Client: A glycine sits partway along one helix of this target, a gap among the aspartate and arginine side chains around it. The protein is phosphopantothenate--cysteine ligase 2 from rice (Oryza sativa subsp. japonica), and the binder is a 119-residue nanobody.

The target sequence is: MAADPTTGGGEAESFFRAAPPLRDQDRVAGDLADFVARHSGSGGGGRLAGVVCVTSGGTTVPLEQRCVRYIDNFSSGQRGAASTEYFLKAGYAVIFIYRRGSKQPYCRFLPEDSFLDLFELGEESDIQVPESHAAVVKTAIRNYRKAIDEGLLLKLPFTTIFEYLQLLQMVGTAMNCLGRQGMFYLAAAVSDFYVPWESMAKHKIESASGPLNMQLNQVPKMLFILRKQWAPSAFCVSFKLETDPDILLQKAEAALRKYGMNVVVANELANYKDVVVMVTSNGRTTVRRPSKEDDVEEQLIDLLVEMHSEHIMQLNQDVHKLT

The starting nanobody is: EVQLVESGGGVVQPGGSLRLSCAASGFTFSTYALYWYRQAAGIERELIASIYRGGSTNYVDSVKGRFTISRDNSENTMYLQMNSLRAEDTGLYYCATPYWLSGKYEYYWGQGTLVTVSS

The two are predicted to dock like this:
Amino acid sequence: MAADPTTGGGEAESFFRAAPPLRDQDRVAGDLADFVARHSGSGGGGRLAGVVCVTSGGTTVPLEQRCVRYIDNFSSGQRGAASTEYFLKAGYAVIFIYRRGSKQPYCRFLPEDSFLDLFELGEESDIQVPESHAAVVKTAIRNYRKAIDEGLLLKLPFTTIFEYLQLLQMVGTAMNCLGRQGMFYLAAAVSDFYVPWESMAKHKIESASGPLNMQLNQVPKMLFILRKQWAPSAFCVSFKLETDPDILLQKAEAALRKYGMNVVVANELANYKDVVVMVTSNGRTTVRRPSKEDDVEEQLIDLLVEMHSEHIMQLNQDVHKLT
Amino acid sequence: EVQLVESGGGVVQPGGSLRLSCAASGFTFSTYALYWYRQAAGIERELIASIYRGGSTNYVDSVKGRFTISRDNSENTMYLQMNSLRAEDTGLYYCATPYWLSGKYEYYWGQGTLVTVSS
């Protein structure tokens, strides 16, 4: 049965009504309002290329209200973090919705388990970065500080499916005033099912009670709501990952039409770091990194920026209207 | 309930000055960005100045150097000092703030205050 936009809206409303409150919601709303306002003006000759919301990492589904255990849709966050770096290089402002503990922009080279390897004690007990890392660390610090200090990067953390969807709703509705200058780059691995908050056990579930039975509800199809209600003029990019290459492109083309996406980036699990296929209404474009030392995201972002620029040019009237 | 009330508009000659005020209530003023928009006859509203909660500001090129936006968090009031006014500055001036309400971002607008620059 095909999804009904009205039914999807009703399920989304029910999901948010039943979700636990977002921690720090007022601070997040203020930071988001500041960020969007800073970048909503079309200024003269120094125009910002656009504003993009990048989602990154994977959601968890808590099994208990005081969560000891959860179901994890794992993603390292590599794609989102790398893509954010290239969007910033291309002159975008970025809202980065990310899983706590996932890869971060400009920090992808950092050792996960050996953080102290980046430092050593010099003479007189000065803290130093070894020469072998100095150039890379210096470049990372400069780029990161520029992005934060110039107000070009806003980072919004999540862990649970509830936090993720609440943040996406806030960002989606806030970015509506940007019209066609807004982009969504939805690279996060989002859970398909969740345990309703009110149905959860409040404390750790005891294993001695025998088999655990619980009902999982489907997560509302938020891509549909984003495209139809929250930010209908935005340029929207989603991702499709499959193990079977024969079905991958068919599913990507179906998602393009079903959700009204501008681009669906098709990934095969075996080689997703090496090659992706961009699926649009105009056809398919294969993007392949030149070597294992390059990021496939560099060319992917370049092409998305070009497509987004064309999207803006088709009807730029709404961006200049008072929002 | 959120309310924004503009005042200070009037008739002024080219080269003159006006100071607009926007009194706000119904929300935590100090945590939100605030905006001035203007609307000339037959034209869409345009954002002309922004002030963020940390006090930093942004202006469109047509008003840079002539207009100064400021806020007084203790009085819940935003101001727009307009100097060296030109005929093209004539229009309705609105203050605005985005606000999170019932799961949605809304823009609250004042009623507007009229500025007329004429010789």
């Amino acid at each position: 049965m095909a999804a009904d936009p009205t039914t999807g809206g009703g399920e989304a409303e029910s999901f948010f009504r039943a979700a636990p409150p977002l921690r720090d919601q007022d601070r997040v709303a203020g930071d988001l309002a500041d960020f969007v306002a800073r970048h909503s003006g079309s200024g003269g000759g120094g125009r910002l290329a656009g504003v993009v919301c990048v989602t990154s990492g994977g959601t968890t589904v808590p099994l208990e209200q005081r969560c000891v255990r959860y179901i994890d849709n794992f993603s390292s966050g590599q794609r989102g973090a790398a893509s954010t770096e290239y969007f910033l290089k291309a002159g975008y402002a970025v809202i980065f919705i990310y899983r706590r503990g996932s890869k971060q922009p400009y920090c992808r080279f950092l050792p996960e388990d050996s953080f102290l390897d980046l430092f050593e004690l010099g003479e007189e007990s000065d803290i130093q970065v070894p020469e072998s890392h100095a150039a890379v660390v210096k470049t990372a610090i400069r780029n990161y500080r520029k992005a934060i200090d110039e107000g070009l990067l806003l980072k919004l953390p999540f862990t649970t499916i509830f936090e993720y969807l609440q943040l996406l709703q806030m960002v989606g509705t806030a970015m509506n005033c940007l019209g066609r200058q807004g982009m969504f780059y939805l690279a996060a691995a989002v859970s398909d099912f969740y345990v309703p908050w009110e149905s959860m056990a409040k404390h750790k579930i005891e294993s001695a009670s025998g088999p655990l039975n619980m009902q999982l509800n489907q997560v509302p199809k938020m891509l549909f709501i984003l495209r139809k209600q929250w930010a209908p003029s935005a340029f929207c990019v989603s991702f499709k990952l499959e193990t079977d290459p024969d079905i991958l492109l068919q599913k990507a083309e179906a998602a393009l039409r079903k959700y009204g996406m501008n681009v669906v980036v098709a990934n095969e699990l075996a080689n997703y770091k090496d090659v992706v296929v961009m699926v649009t209404s105009n056809g398919r474009t294969t993007v392949r990194r030149p070597s294992k030392e390059d990021d496939v995201e560099e060319q992917l972002i370049d092409l998305l920026v070009e497509m987004h620029s064309e999207h803006i040019m088709q009807l730029n009237q709404d961006v200049h209207k008072l929002t | 309930e959120v309310q924004l009330v503009e005042s200070g508009g009037g008739v002024v000659q080219p080269g003159g000055s006006l100071r607009l005020s926007c009194a706000a209530s119904g929300f935590t003023f100090s945590t939100y960005a605030l905006y001035w928009y203007r609307q000339a006859a037959g034209i869409e509203r345009e954002l002309i100045a922004s002030i963020y909660r940390g006090g930093s500001t942004n202006y469109v090129d047509s008003v840079k150097g002539r207009f100064t936006i400021s806020r007084d968090n203790s009085e819940n009031t935003m101001y727009l000092q307009m100097n060296s006014l030109r005929a093209e500055d004539t229009g309705l001036y609105y203050c605005a703030t985005p606000y999170w309400l019932s799961g949605k971002y809304e823009y609250y607008w004042g009623q507007g205050t009229l500025v007329t620059v004429s010789s």

Where does this design stand?

Consultant: It has no reliable pose on the target. Every structure and binding change we discuss is a computational prediction rather than an experimental observation. Each variant is compared with the best design so far, the parent sequence, and numbering runs sequentially along each chain instead of following an antibody scheme.

Client: What happens with Y99F and Y107D, both in the binder's CDR3?

Consultant: With no settled pose, neither tyrosine has contacts to assign. The variant fares just as poorly as the parent sequence in the prediction. Removing a hydroxyl and adding a negative charge leaves the placement uncertain, so the swaps are dropped.

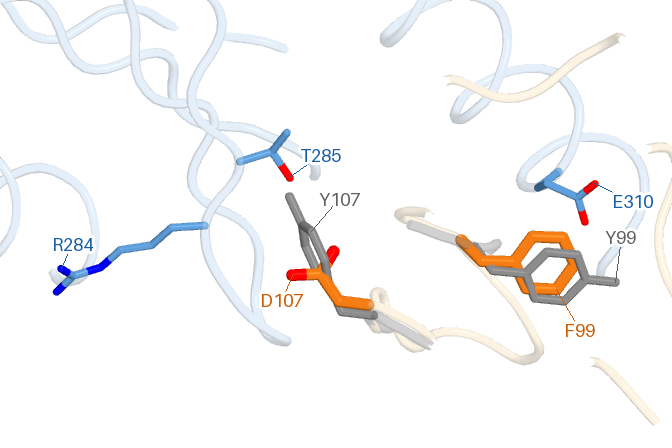
Y107D and Y99F near target Arg284, Thr285 and Glu310, with the old binder laid onto the new pose, old side chains in gray, new ones in orange and target residues in blue. These views use one predicted model apiece and draw its polar contacts as dashes; only those that persist from model to model count as bonds in the text.

Client: Suppose Y107D is paired with S102R.

Consultant: Binder Ser102 is also in CDR3 and, like Tyr107, has no dependable partner. Predicted binding is unchanged and still poor. There is again no trustworthy pose to interpret, and the starting design remains the parent sequence.

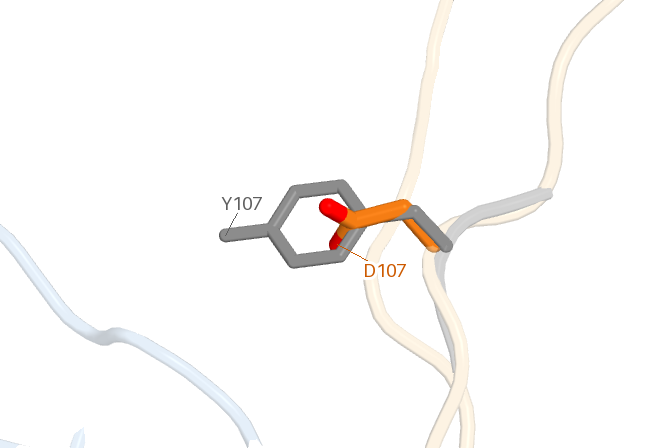
Y107D, with the old binder laid onto the new pose and no target residue near enough to draw.

Client: How about W100G with Y105W?

Consultant: These swaps remove one CDR3 tryptophan and introduce another, at positions with no established contacts. The pair is predicted to be neutral. Relocating the large ring does not give the nanobody a definite place to sit, and neither swap is kept.

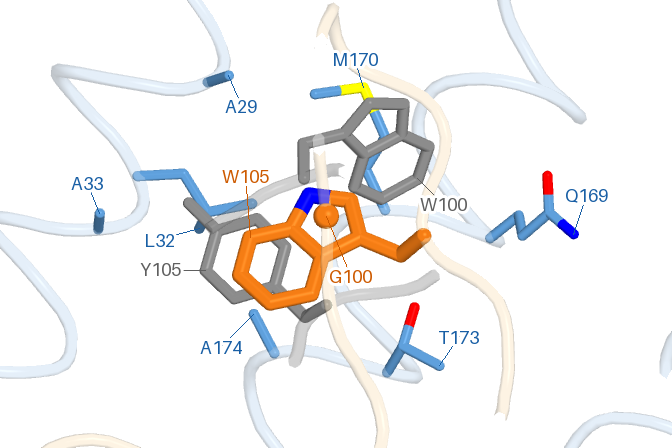
Y105W and W100G, with target Ala29, Leu32, Ala33, Gln169, Met170, Thr173 and Ala174.

Client: And A33G together with Y107D?

Consultant: The binder's Ala33 lies in CDR1, and neither it nor Tyr107 has a defined contact beforehand. This variant comes out far ahead in the prediction and becomes the parent sequence.

The backbone of binder Gly33 now hydrogen-bonds to target Asp34, while binder Asp107 makes no lasting contact. Glycine may let the loop adjust and offer its backbone to the helix. Y107D did not help in its earlier pairings, but neither swap appears alone, so the gain belongs to the pair.

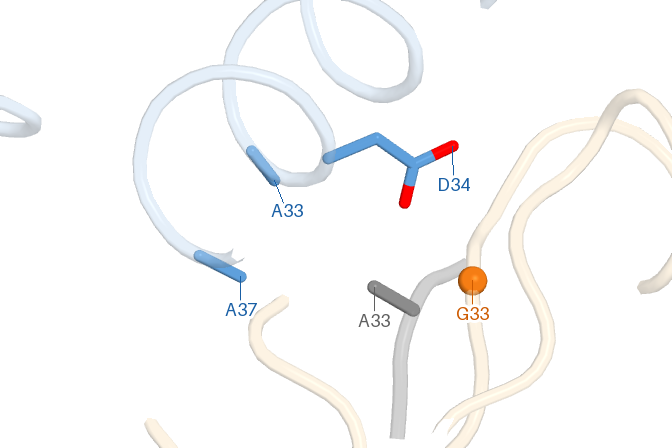
A33G, with target Ala33, Asp34 and Ala37.

Client: What do Y52W and Y105W do?

Consultant: Binder Tyr52, in CDR2, rests against target Asp34 and Arg38. Binder Tyr105 hydrogen-bonds to the backbone of target Ala29 and lies against that residue, Leu32, Ala33, Met170 and Ala174. Predicted affinity rises slightly, and both swaps carry forward.

Trp52 keeps the same neighbors. Trp105 covers the same largely nonpolar patch, extends to target Thr173, and trades the Ala29 hydrogen bond for bonds to Thr173 and the Met170 backbone. Elsewhere, binder Thr28 gains a hydrogen bond to target Asp26. The larger ring plausibly fills the patch better, although its share of this small gain cannot be separated from that of Trp52.

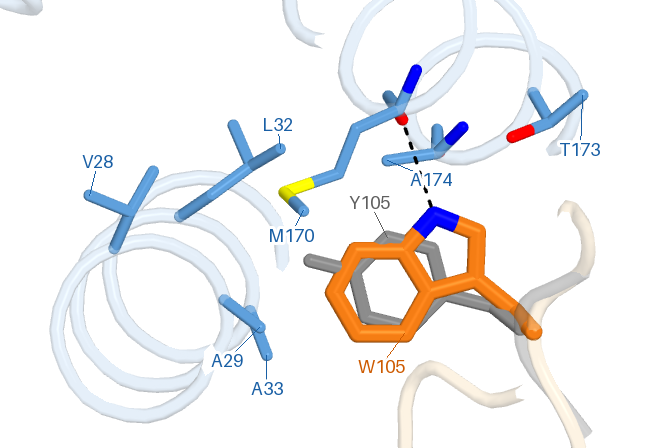
Y105W, with target Val28, Ala29, Leu32, Ala33, Met170, Thr173 and Ala174.

Client: What about Y32N on its own?

Consultant: Binder Tyr32, in CDR1, lies over target Ala29 and Gly30, the glycine you mention. The swap is predicted to be deleterious, so tyrosine stays. With asparagine, the pose becomes uncertain again. A broad ring probably suits the shallow surface formed by those small residues, which a short polar side chain would struggle to cover.

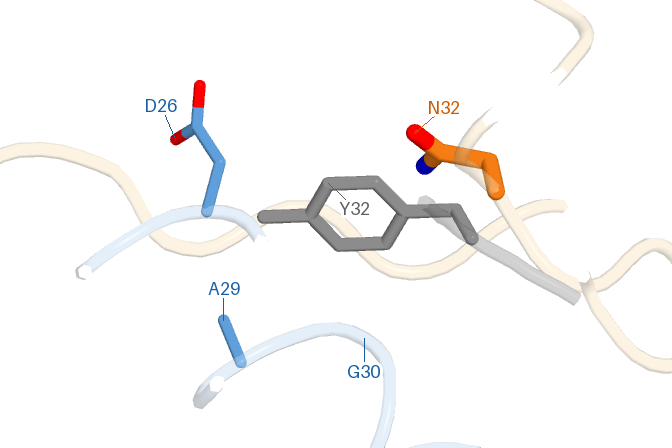
Y32N, with target Asp26, Ala29 and Gly30.

Client: How does a variant combining G33V, W52F, S56T and L101K fare?

Consultant: In the parent sequence, Gly33 makes its backbone hydrogen bond to target Asp34, and Trp52 leans on Asp34 and Arg38. Binder Ser56 in CDR2 and Leu101 in CDR3 have no steady partners. Predicted binding is greatly improved, and all four swaps are kept.

Val33 sits against target Asp34 and Ala37 in place of the backbone bond, and Phe52 contacts Asp34, Ala37 and Arg38. Thr56 only grazes Arg38, and Lys101 has no steady contact. Binder Thr28 and Tyr32 gain hydrogen bonds with target Asp26, and binder Thr31 settles onto Gly30, while binder Tyr35 loses its packing against Ala37.

Valine and phenylalanine may fit more snugly around target Ala37, but no single swap can take the credit. Evidently glycine is not required at binder position 33.

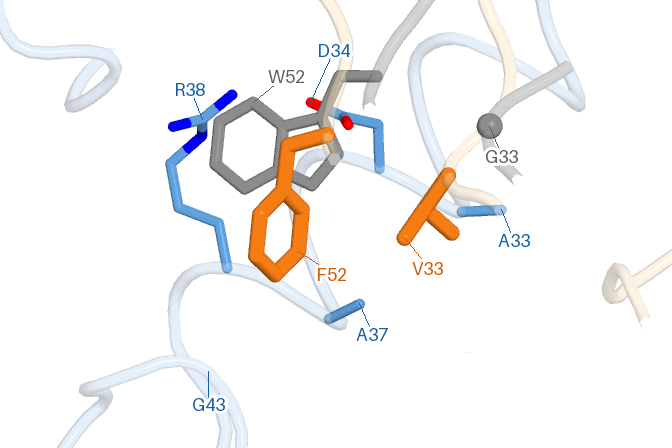
W52F and G33V, with target Ala33, Asp34, Ala37, Arg38 and Gly43.

Client: What is the effect of N58K?

Consultant: Binder Asn58, in CDR2, just brushes target Gly43 and Gly44. Predicted affinity holds about level, and the parent sequence stands. Lysine lies against Gly44 and hydrogen-bonds to the Gly45 backbone, but it also brings a positive charge close to target Arg47. That repulsion may cancel what the new contacts offer.

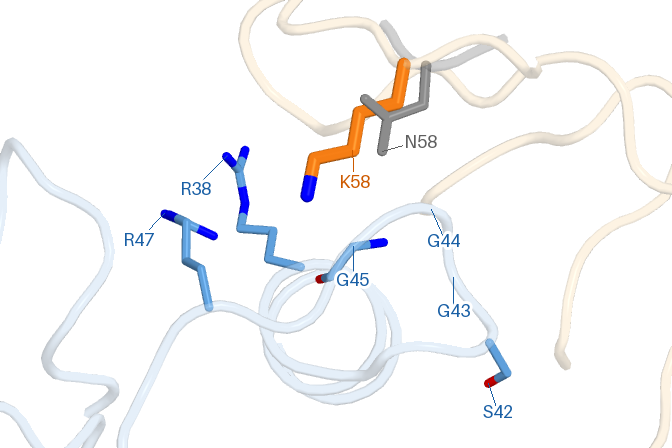
N58K, with target Arg38, Ser42, Gly43, Gly44, Gly45 and Arg47.

Client: And the larger side chains of Y35W and T56Y?

Consultant: Binder Tyr35 in CDR1 has only a glancing contact with target Ala37, as Thr56 does with Arg38. The variant roughly ties with the parent sequence in silico and is set aside.

Trp35 still hardly reaches Ala37. Tyr56 now packs against Arg38, and binder Asn58 against target Gly44, but binder Arg53 loses its backbone hydrogen bond to Arg38. This looks like an exchange of contacts with little net benefit.

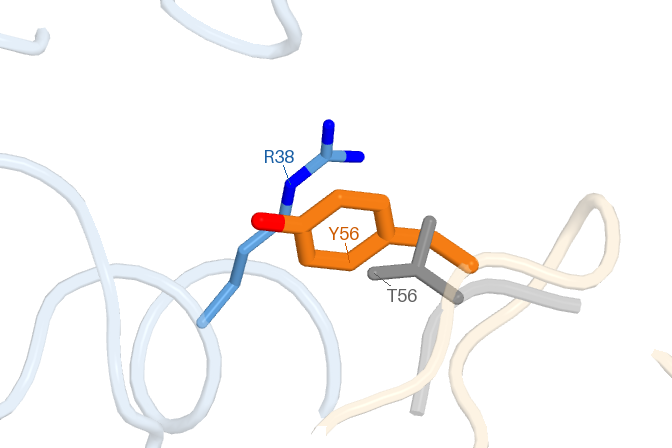
T56Y beside target Arg38.

Client: What comes of T31R with K101Q?

Consultant: Binder Thr31, in CDR1, rests on target Gly30, while Lys101 has no regular partner. Predicted binding is essentially unchanged, so neither swap is adopted.

Arg31 keeps the Gly30 contact and forms a salt bridge with target Asp31, but it also lies against the like-charged target Arg27. Gln101 makes no steady contact. Attraction and repulsion may roughly balance on this stretch of mixed charge.

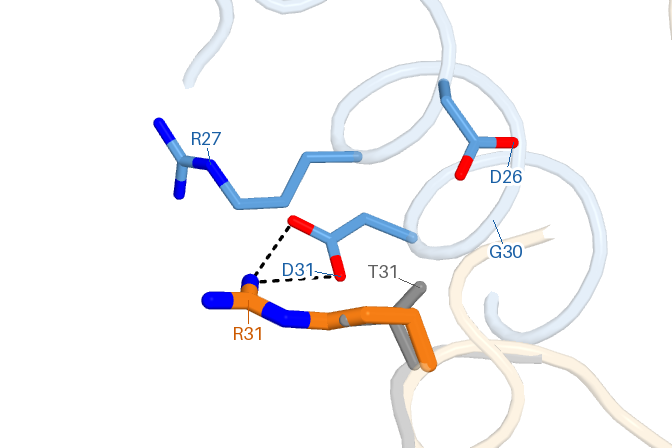
T31R, with target Asp26, Arg27, Gly30 and Asp31.

Client: F52Y adds a hydroxyl and restores the starting residue. How does it compare?

Consultant: Binder Phe52 sits against target Asp34, Ala37 and Arg38. With tyrosine, predicted affinity falls, so phenylalanine is retained. Tyr52 touches the same residues, which means the contacts do not explain the loss. One possibility is that the hydroxyl gives up water without finding a hydrogen-bond partner in return.

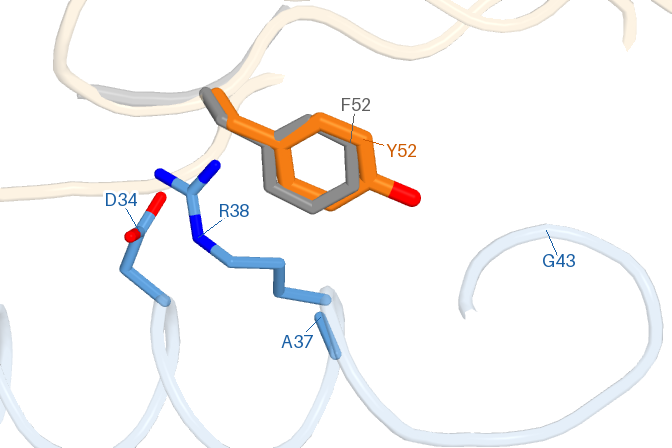
F52Y, with target Asp34, Ala37, Arg38 and Gly43.

Client: What if S30D, T31R and G54E come together?

Consultant: Of these binder residues, only Thr31 has a steady contact, with target Gly30. Ser30 in CDR1 and Gly54 in CDR2 have none. The variant outperforms the parent sequence in silico and replaces it.

Glu54 forms a salt bridge with target Arg38, despite lying near the negative Asp34. Arg31 again pairs with target Asp31 and rests against Arg27 and Gly30. Asp30 finds no partner, and binder Arg53 loses its backbone bond to Arg38. Since T31R makes little difference alongside K101Q, the Glu54 salt bridge is a tempting explanation, but the three swaps may depend on one another.

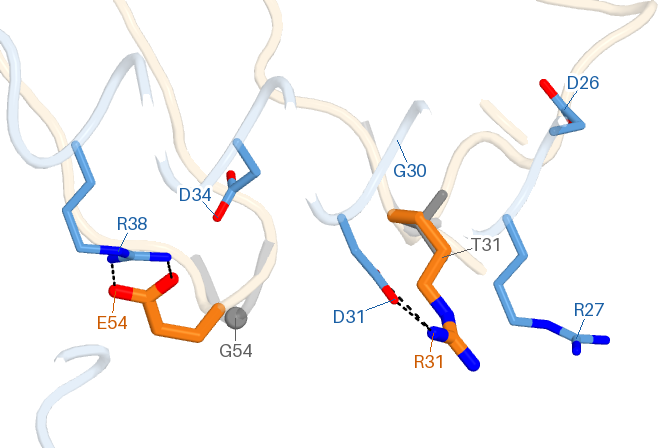
T31R and G54E, with target Asp26, Arg27, Gly30, Asp31, Asp34 and Arg38.

Client: How do R31N and P98Y play out?

Consultant: Binder Arg31 has the contacts just described, and Pro98, in CDR3, sits against target Ala33. This variant comes out behind in the prediction and is discarded.

Asn31 hydrogen-bonds to target Asp26, and the salt bridge from that position is gone. Tyr98 meets Lys321, Leu322 and Thr323 at the target's C-terminus. Binder Tyr37 also reaches Lys321, and binder Arg53 gains packing against Asp31 and a salt bridge with Asp34. Meanwhile, binder Thr28 and Tyr32 lose hydrogen bonds with Asp26, and Tyr32 leaves Ala29. The nanobody seems to shift at the expense of its CDR1 contacts, and either swap could be responsible.

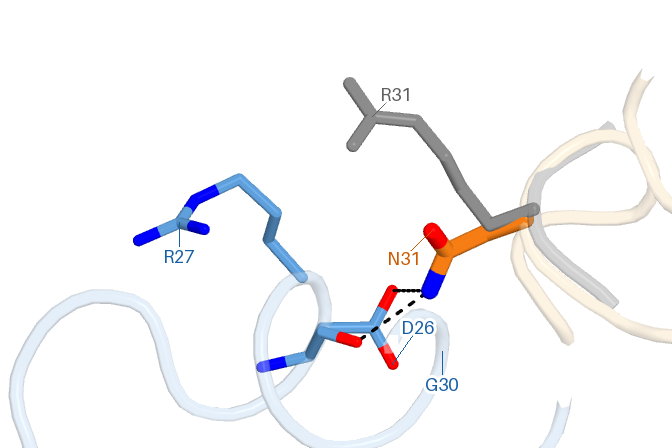
R31N near target Asp26, Arg27 and Gly30, with the old binder laid onto the new pose.

Client: What about T28H?

Consultant: Binder Thr28, in CDR1, hydrogen-bonds to target Asp26 through both backbone and side chain. The swap is predicted to be about neutral, so threonine stays. Histidine preserves those bonds, adds one to target Arg27 and packs against both residues, while binder Lys104 picks up target Thr6. The added contacts do not explain why the outcome stays level.

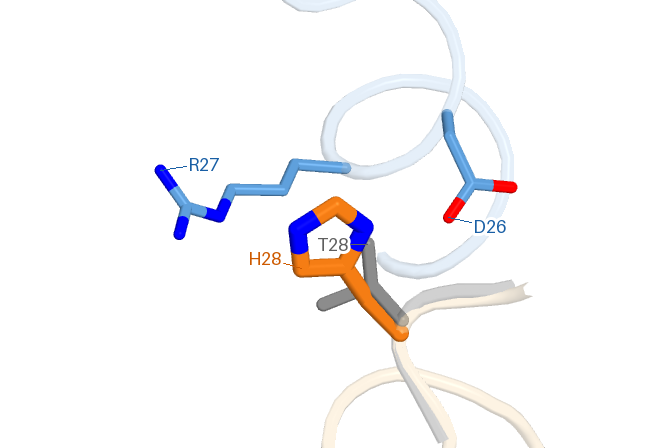
T28H, with target Asp26 and Arg27.

Client: Which design is best overall?

Consultant: The current parent sequence is far ahead of the start in predicted binding and has a confidently modelled interface. It carries S30D, T31R, A33V, Y52F, G54E, S56T, L101K, Y105W and Y107D.

Its sequence is: EVQLVESGGGVVQPGGSLRLSCAASGFTFDRYVLYWYRQAAGIERELIASIFREGTTNYVDSVKGRFTISRDNSENTMYLQMNSLRAEDTGLYYCATPYWKSGKWEDYWGQGTLVTVSS

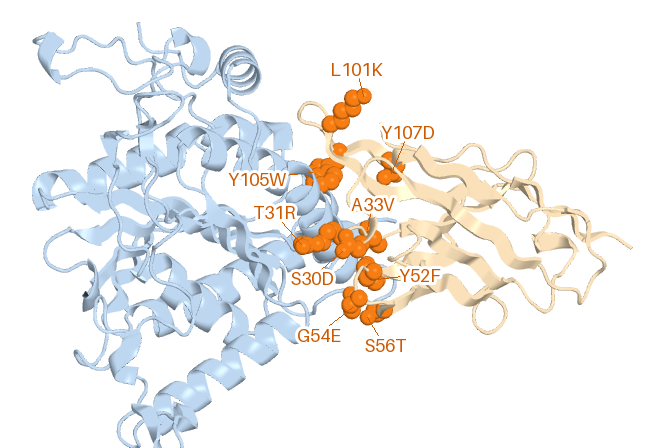
The whole final complex, with the target in pale blue, the binder in pale orange and side chains that differ from the start as orange spheres.

Client: So what does this target want from a binder?

Consultant: The predictions favor nonpolar cover for the small residues on its helices. On the binder, that means an aromatic Tyr32 over target Ala29 and Gly30, a compact Pro98 on Ala33, and Val33 with Phe52 around Ala37. Large CDR3 rings extend the cover, with Trp105 between target Leu32 and Met170, and Trp100 against Gln25, Gln169 and Met170.

Around that core, they favor matched polar partners. Binder Thr28 and Tyr32 hydrogen-bond to target Asp26, binder Arg31 and Arg53 pair with target Asp31, and binder Glu54 pairs with target Arg38. Single swaps support Tyr32 and Phe52 most directly, while the other preferences rest mainly on combined swaps or modelled contacts.

The predictions argue against asparagine at binder position 32, tyrosine in place of Phe52, and R31N combined with P98Y. They also give little reason to chase extra contacts at the rim, particularly when these bring like charges together or cost an existing hydrogen bond.